Shaping a minibinder against tubulin-specific chaperone A

Tubulin-specific chaperone A is a small helical protein that helps beta-tubulin fold, and this version comes from the Agaricomycetes fungi. The site is a mostly helical surface where charged side chains surround exposed nonpolar ones.

The target sequence: MSDTAALRRQLKIKTGSAKRLFKEHKSYQKEEEDLTRKLDKLIGENGEEWPIKNTRKMLEESQRLIQDTSSRLGTAVQDLREVTVAAEKVPELDASPELVAAQETLETVSI

The starting binder, 63 residues long: MLDELLDRMSVDELLDFMIEVMREAERRASSSGSSSGSRRIREELEEFPFELFTRWRRRKRRW

Predicted complex (target, then binder):
């Protein structure tokens, strides 16, 4: 199998993986924001103890998922970066759709 | 049917729904008059919202 074909395939796969993890990570961050706002409201209304306890448990799980997806995203980004750097040295891949998508993904997730 | 309803809910709507269900269940448990029964219902009430929220989260990820 040619190195160019292998790099192109790796770019596609690792770009998709990083994008999916980034989307999941952002989704959990949004969930945490919503749960924090709800929890603060329940506490401020002198709400019942069990809704506050349950909402806090959900918030804690969201925070764990944020950290978990953050760790997995970091690994996926490093894997993508390594393939991207290798692909940038191959003239046949210059400005290819797969390389451009990988480069754009790396820029998006670093922000 | 439940899954279809979950697909349309925001976090706020889901939490409000779970709170109303739990309030109704707790009211019925208090009417039973059994202290051991009330504790068991309380423990199940703590599990149900978490299970429903986890199911909701899984459905949102599919979309």
């Amino acid at each position: 199998m040619s190195d160019t074909a292998a790099l192109r395939r790796q770019l596609k796969i690792k770009t998709g993986s990083a994008k999916r993890l980034f989307k999941e990570h952002k989704s959990y961050q949004k969930e945490e924001e919503d749960l924090t706002r709800k929890l603060d409201k329940l506490i401020g209304e002198n709400g019942e103890e069990w809704p506050i306890k349950n909402t806090r448990k959900m918030l804690e799980e969201s925070q764990r998922l944020i950290q978990d997806t953050s760790s997995r995203l970091g690994t996926a980004v490093q894997d993508l970066r390594e393939v991207t750097v290798a692909a940038e040295k191959v003239p046949e891949l210059d400005a290819s759709p797969e390389l451009v998508a990988a480069q754009e993904t790396l820029e998006t997730v670093s922000i | 049917m439940l899954d279809e309803l979950l697909d349309r809910m925001s976090v706020d709507e889901l939490l409000d729904f779970m709170i109303e269900v739990m309030r109704e269940a707790e009211r019925r448990a208090s009417s039973s008059g059994s202290s051991s029964g009330s504790r068991r219902i309380r423990e199940e009430l703590e599990e149900f919202p978490f299970e429903l929220f986890t199911r909701w989260r899984r459905r949102k990820r599919r979309w």

All structures and contacts here are modeled, and every verdict on binding is a prediction drawn from a computed interface score.

The binder's second helix runs past target L35, K38 and W50, while its third faces target Y28, E31, M58 and E61. Each candidate makes swaps in the current lead, initially the starting binder, and is compared with it.

We begin with R61K, which leaves predicted affinity about the same. The arginine, on the third helix, lies against target Y28 and hydrogen-bonds to it. The lysine version cannot be placed reliably, so its contacts are unknown, and the lead stays.

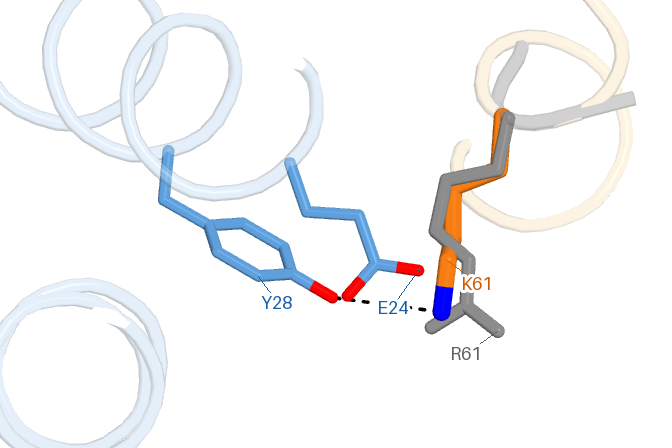
R61K near target E24 and Y28, with the old side chain gray, the new one orange and target residues blue. Throughout, dashed lines are the polar contacts of just the one model drawn; the discussion ignores those that don't recur across predictions.

R57E is predicted to bind worse and is dropped. Binder R57 forms salt bridges with target E31 and E61, hydrogen-bonds to S62 and touches Y28 and L65. The variant's pose is uncertain, but a glutamate between two acids would plausibly be repelled.

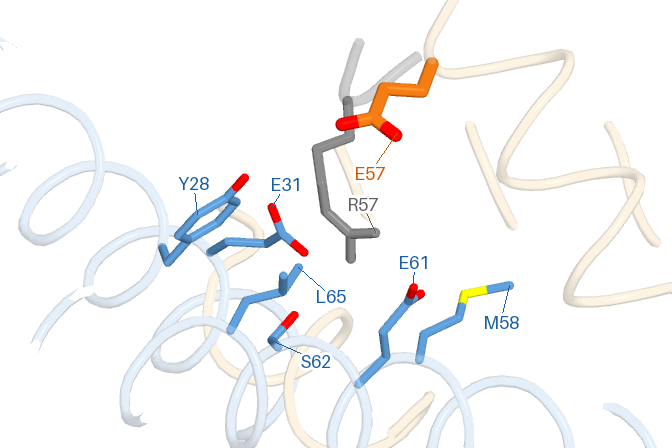
R57E laid onto the earlier design's pose, near target Y28, E31, E61 and L65.

Together, M22E and F53I are inferior by the score and are discarded. Binder M22 rests on target W50, and binder F53 covers target E31, L35 and M58. Adding charge at one and shrinking the other could each cost nonpolar contact, though no dependable pose emerges and neither swap is tested alone.

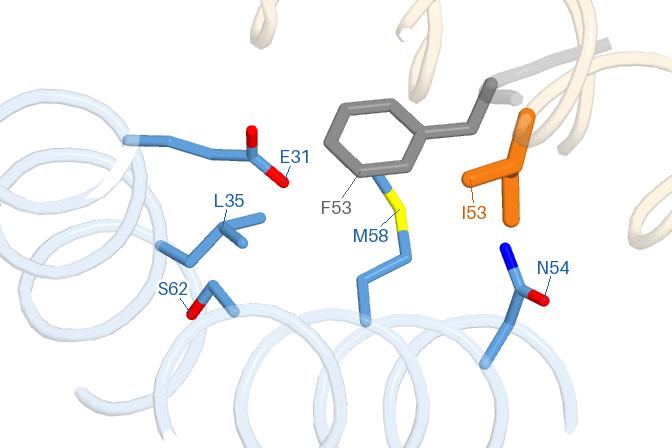
F53I near target E31, L35 and M58.

With T54R, predicted affinity is higher, and this candidate becomes the current lead. The threonine has no consistent partner, whereas the long, positive arginine reaches target E61 for a salt bridge, the likely source of the gain. Binder F50 also settles against target N54 and M58.

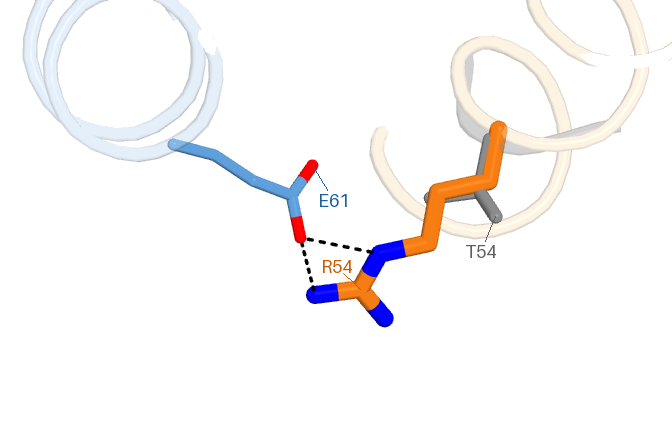
T54R beside target E61.

R57Q comes out level by the score and is not kept. Glutamine gives up the arginine's salt bridges and its contacts with target Y28 and L65, but hydrogen-bonds to E31, while nearby binder aromatics pick up contacts. With R54 present, position 57 seems able to do without a positive charge.

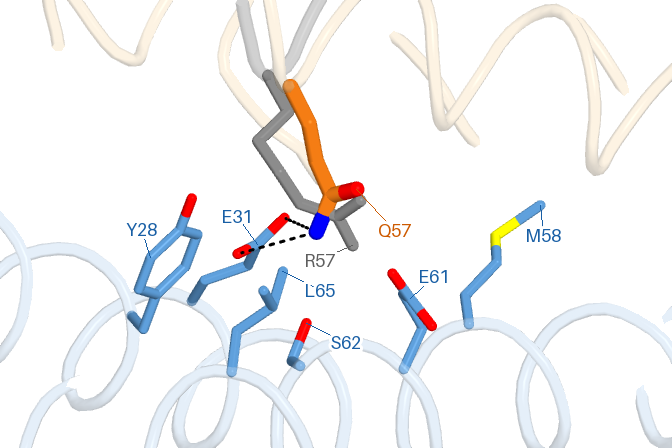
R57Q among target Y28, E31, E61 and L65.

The pairing of I19L and R61K is predicted to bind worse, so the lead holds. On the second helix, leucine keeps the isoleucine's contact with target P51 but misses W50. The lysine trades target Y28 for a salt bridge with E24. R61K was neutral earlier, which casts suspicion on I19L, but that test used a different lead.

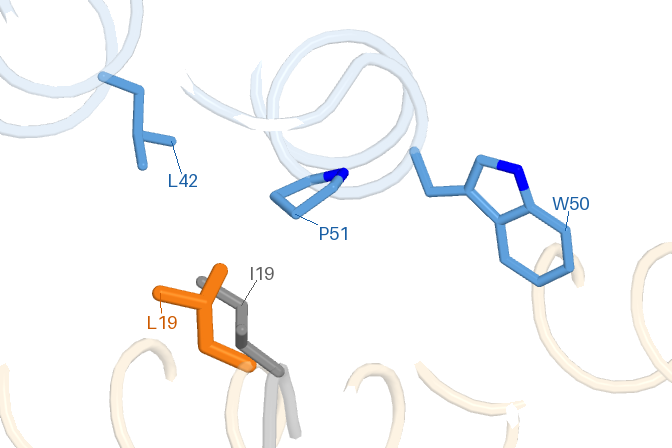
I19L near target L42, W50 and P51.

D12E with R61L is superior by the score, and both swaps carry forward. Binder D12 only grazes target K38, while the longer glutamate forms salt bridges with K38 and K41. Leucine loses the arginine's hydrogen bond to target Y28 but lies against Y28 and E24, and its backbone hydrogen-bonds to target K23. Either swap could be responsible.

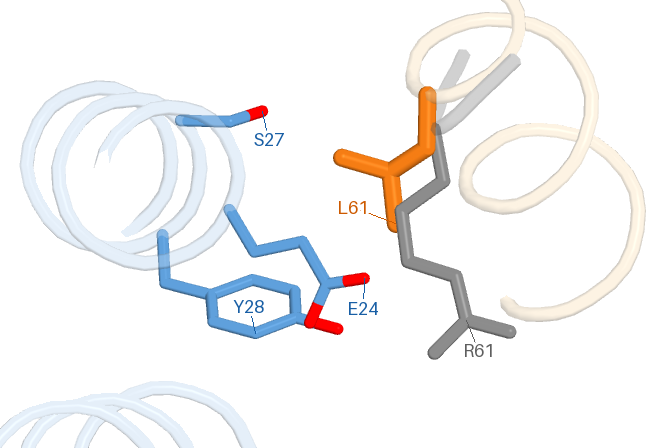
R61L beside target E24, S27 and Y28.

For L45A with P49A, predicted affinity is lower, and neither is kept. On the third helix, alanine 45 still touches target W50, but with less surface than leucine, and the backbone hydrogen bond to target N54 disappears. Position 49 makes only glancing contact before and after. Second-helix contacts also shift, so the cause is hard to localize.

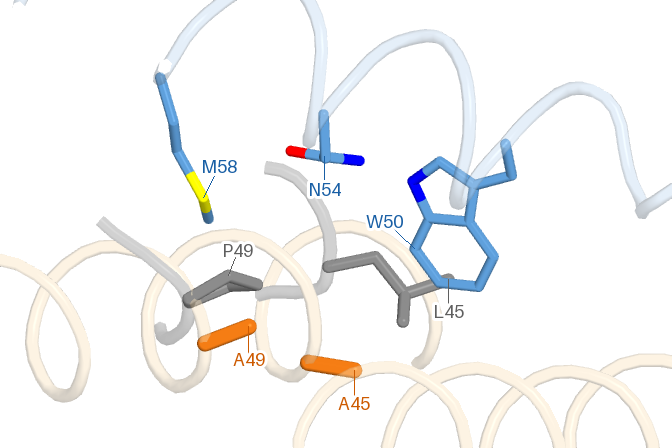
L45A and P49A near target W50, N54 and M58.

L15Y is predicted to bind far worse and is rejected. Binder L15 sits between target K38 and M58. Tyrosine keeps K38 but exchanges M58 for L35, and binder V11 loses its own contact with target L35. The ring may be too bulky for this spot.

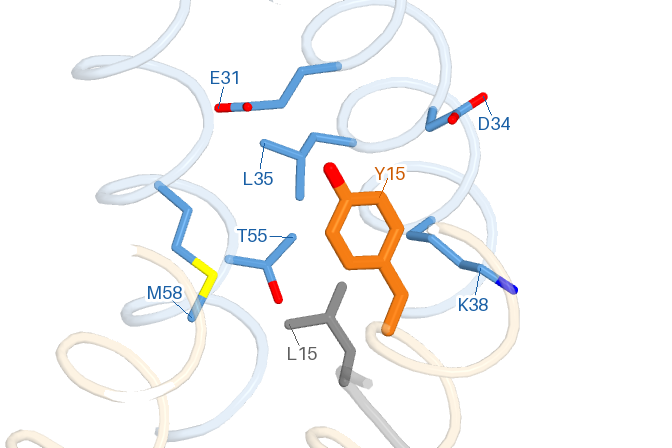
L15Y among target L35, K38, T55 and M58.

F50M raises predicted affinity and becomes the current lead. Methionine keeps the phenylalanine's contacts with target K57 and M58 while releasing N54, and binder W56 now meets target E31. A flexible chain may fit more comfortably than a rigid ring, although the contacts do not clearly explain the gain.

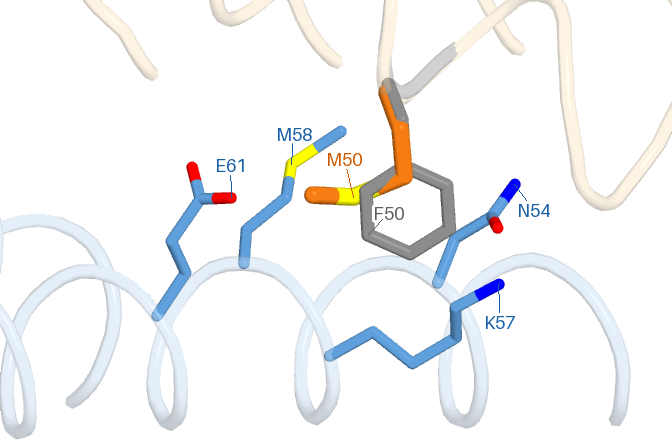
F50M near target N54, K57, M58 and E61.

The candidate carrying M18L and M22Y is predicted to bind better and takes over the lead. At 18, the methionine's contact with target M58 fades to a light brush. At 22, tyrosine extends the methionine's contact with target W50 to E48 and P51, a surface that should suit a flat ring. Binder E12 also switches its salt bridge from target K41 to R37, and binder E26 no longer crowds the like-charged target E48. The credit belongs to the pair.

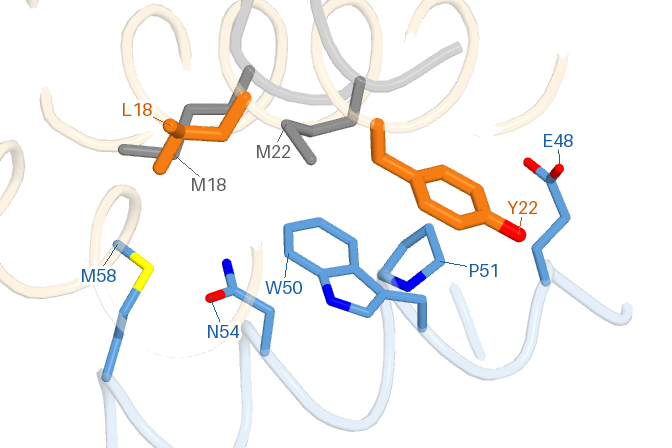
M22Y and M18L near target E48, W50, P51 and M58.

E46D makes no real difference to predicted affinity and is left behind. Both acids only skim target K57 in this comparison, so shortening the side chain changes little.

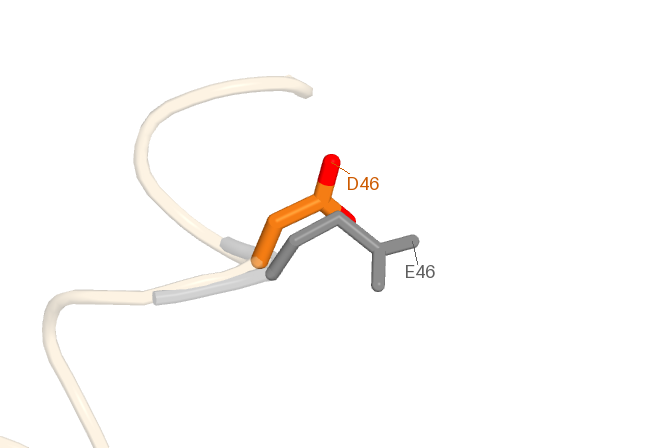
E46D, with no target residue close enough to be drawn.

R42T is predicted to bind about as well, and the lead is unchanged. Neither residue holds a lasting target contact at this stage, which fits the flat result.

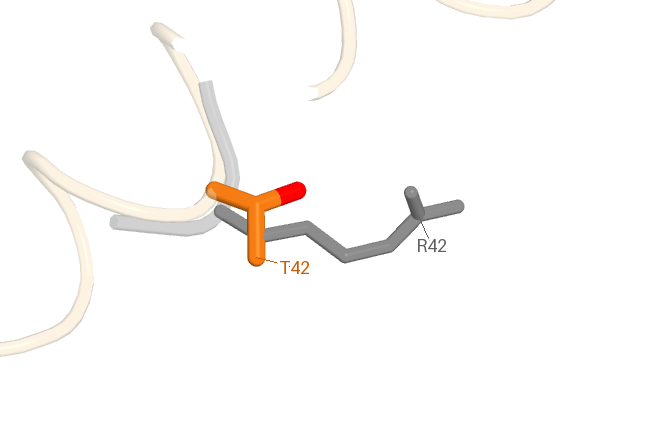
R42T, with no target residue near enough to be shown.

With L18I and P49S, predicted affinity is higher, and both join the lead. Isoleucine turns the leucine's faint touch on target W50 into a firm contact. Serine gives up the proline's contact with W50 but hydrogen-bonds to target N54, and removing proline may ease strain in the third helix. Binder I19 also gains target L42, and binder R42 makes a backbone hydrogen bond with target W50. The swaps' separate shares are unknown.

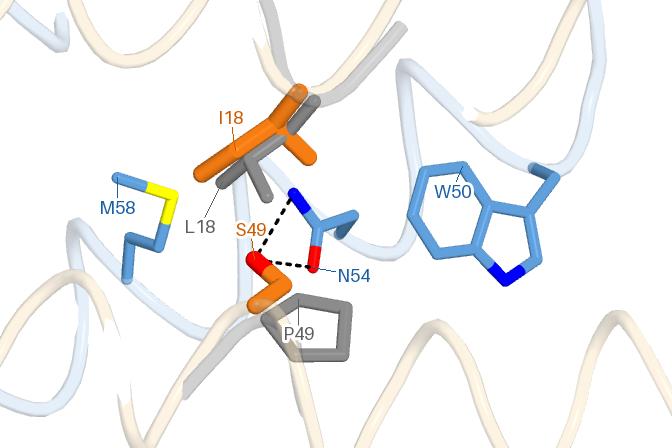
P49S and L18I near target W50, N54 and M58.

L15Q plus I19Y roughly ties by the score and is not adopted. Glutamine keeps the leucine's contact with target K38, loses M58 and now hydrogen-bonds to T55. Tyrosine retains target P51 but lets go of L42. New contacts, including a hydrogen bond from binder Y22 to target E48, may offset the losses.

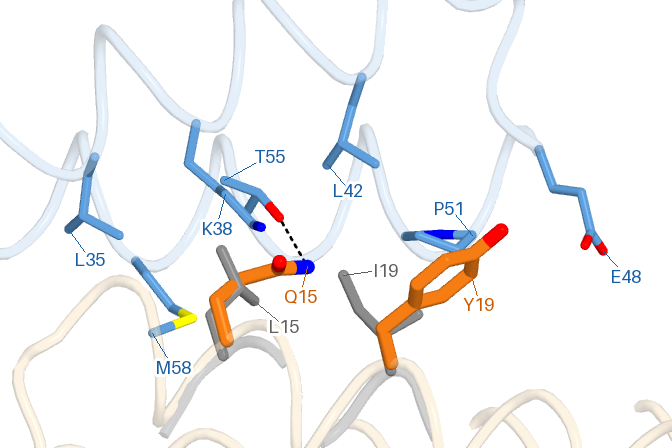
L15Q and I19Y near target K38, L42, P51 and T55.

W56K lowers predicted affinity and is set aside. The tryptophan leans on target E31, and lysine, despite its complementary charge, finds no stable partner. The ring's broad surface seems more useful here than a positive charge.

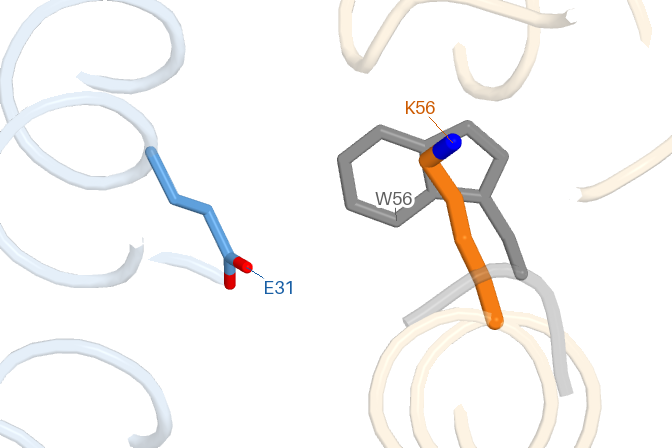
W56K beside target E31.

L45A on its own is inferior by the score, so the leucine stays. Binder L45 rests against target W50, and this time alanine makes no lasting contact. Both candidates with this swap fall behind, suggesting that position 45 needs enough bulk to cover the tryptophan.

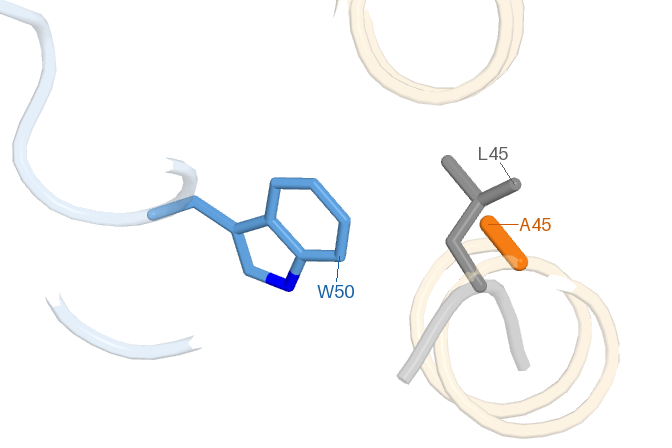
L45A beside target W50.

The best design overall is the lead that emerged from L18I and P49S. It differs from the start by D12E, M18I, M22Y, P49S, F50M, T54R and R61L, and is predicted to bind far better, with a confidently modeled interface.

Its sequence: MLDELLDRMSVEELLDFIIEVYREAERRASSSGSSSGSRRIREELEEFSMELFRRWRRRKLRW

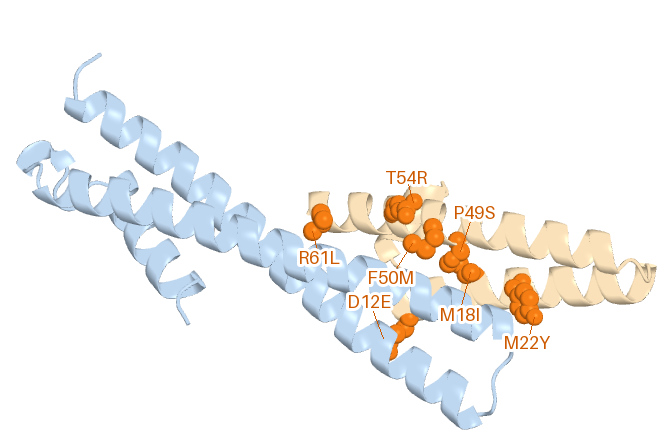
The final complex, with the target pale blue, the binder pale orange and side chains that differ from the start as orange spheres.

So what does this target want? The predictions favor nonpolar cover around target W50 and P51, supplied by binder I18, I19, Y22 and L45. Around target M58 they favor a slim side chain such as leucine at binder 15 and methionine at 50, with F53 alongside. Binder W56 adds a broad ring against target E31, and L61 lies against target Y28.

Around that core, the favored design matches charges. Binder E12 and D16 face target R37 and K38, binder R23 meets target E48, and binder R54 and R57 address target E61 and E31, though glutamine is tolerated at 57. Binder S49 offers a hydrogen bond to target N54. Support for the residues at 12, 18, 22, 49 and 61 comes from paired swaps, and V11, D16 and R23 were never varied.

The predictions argue against an acid at binder 57, alanine at 45, lysine at 56 and, most strongly, tyrosine at 15.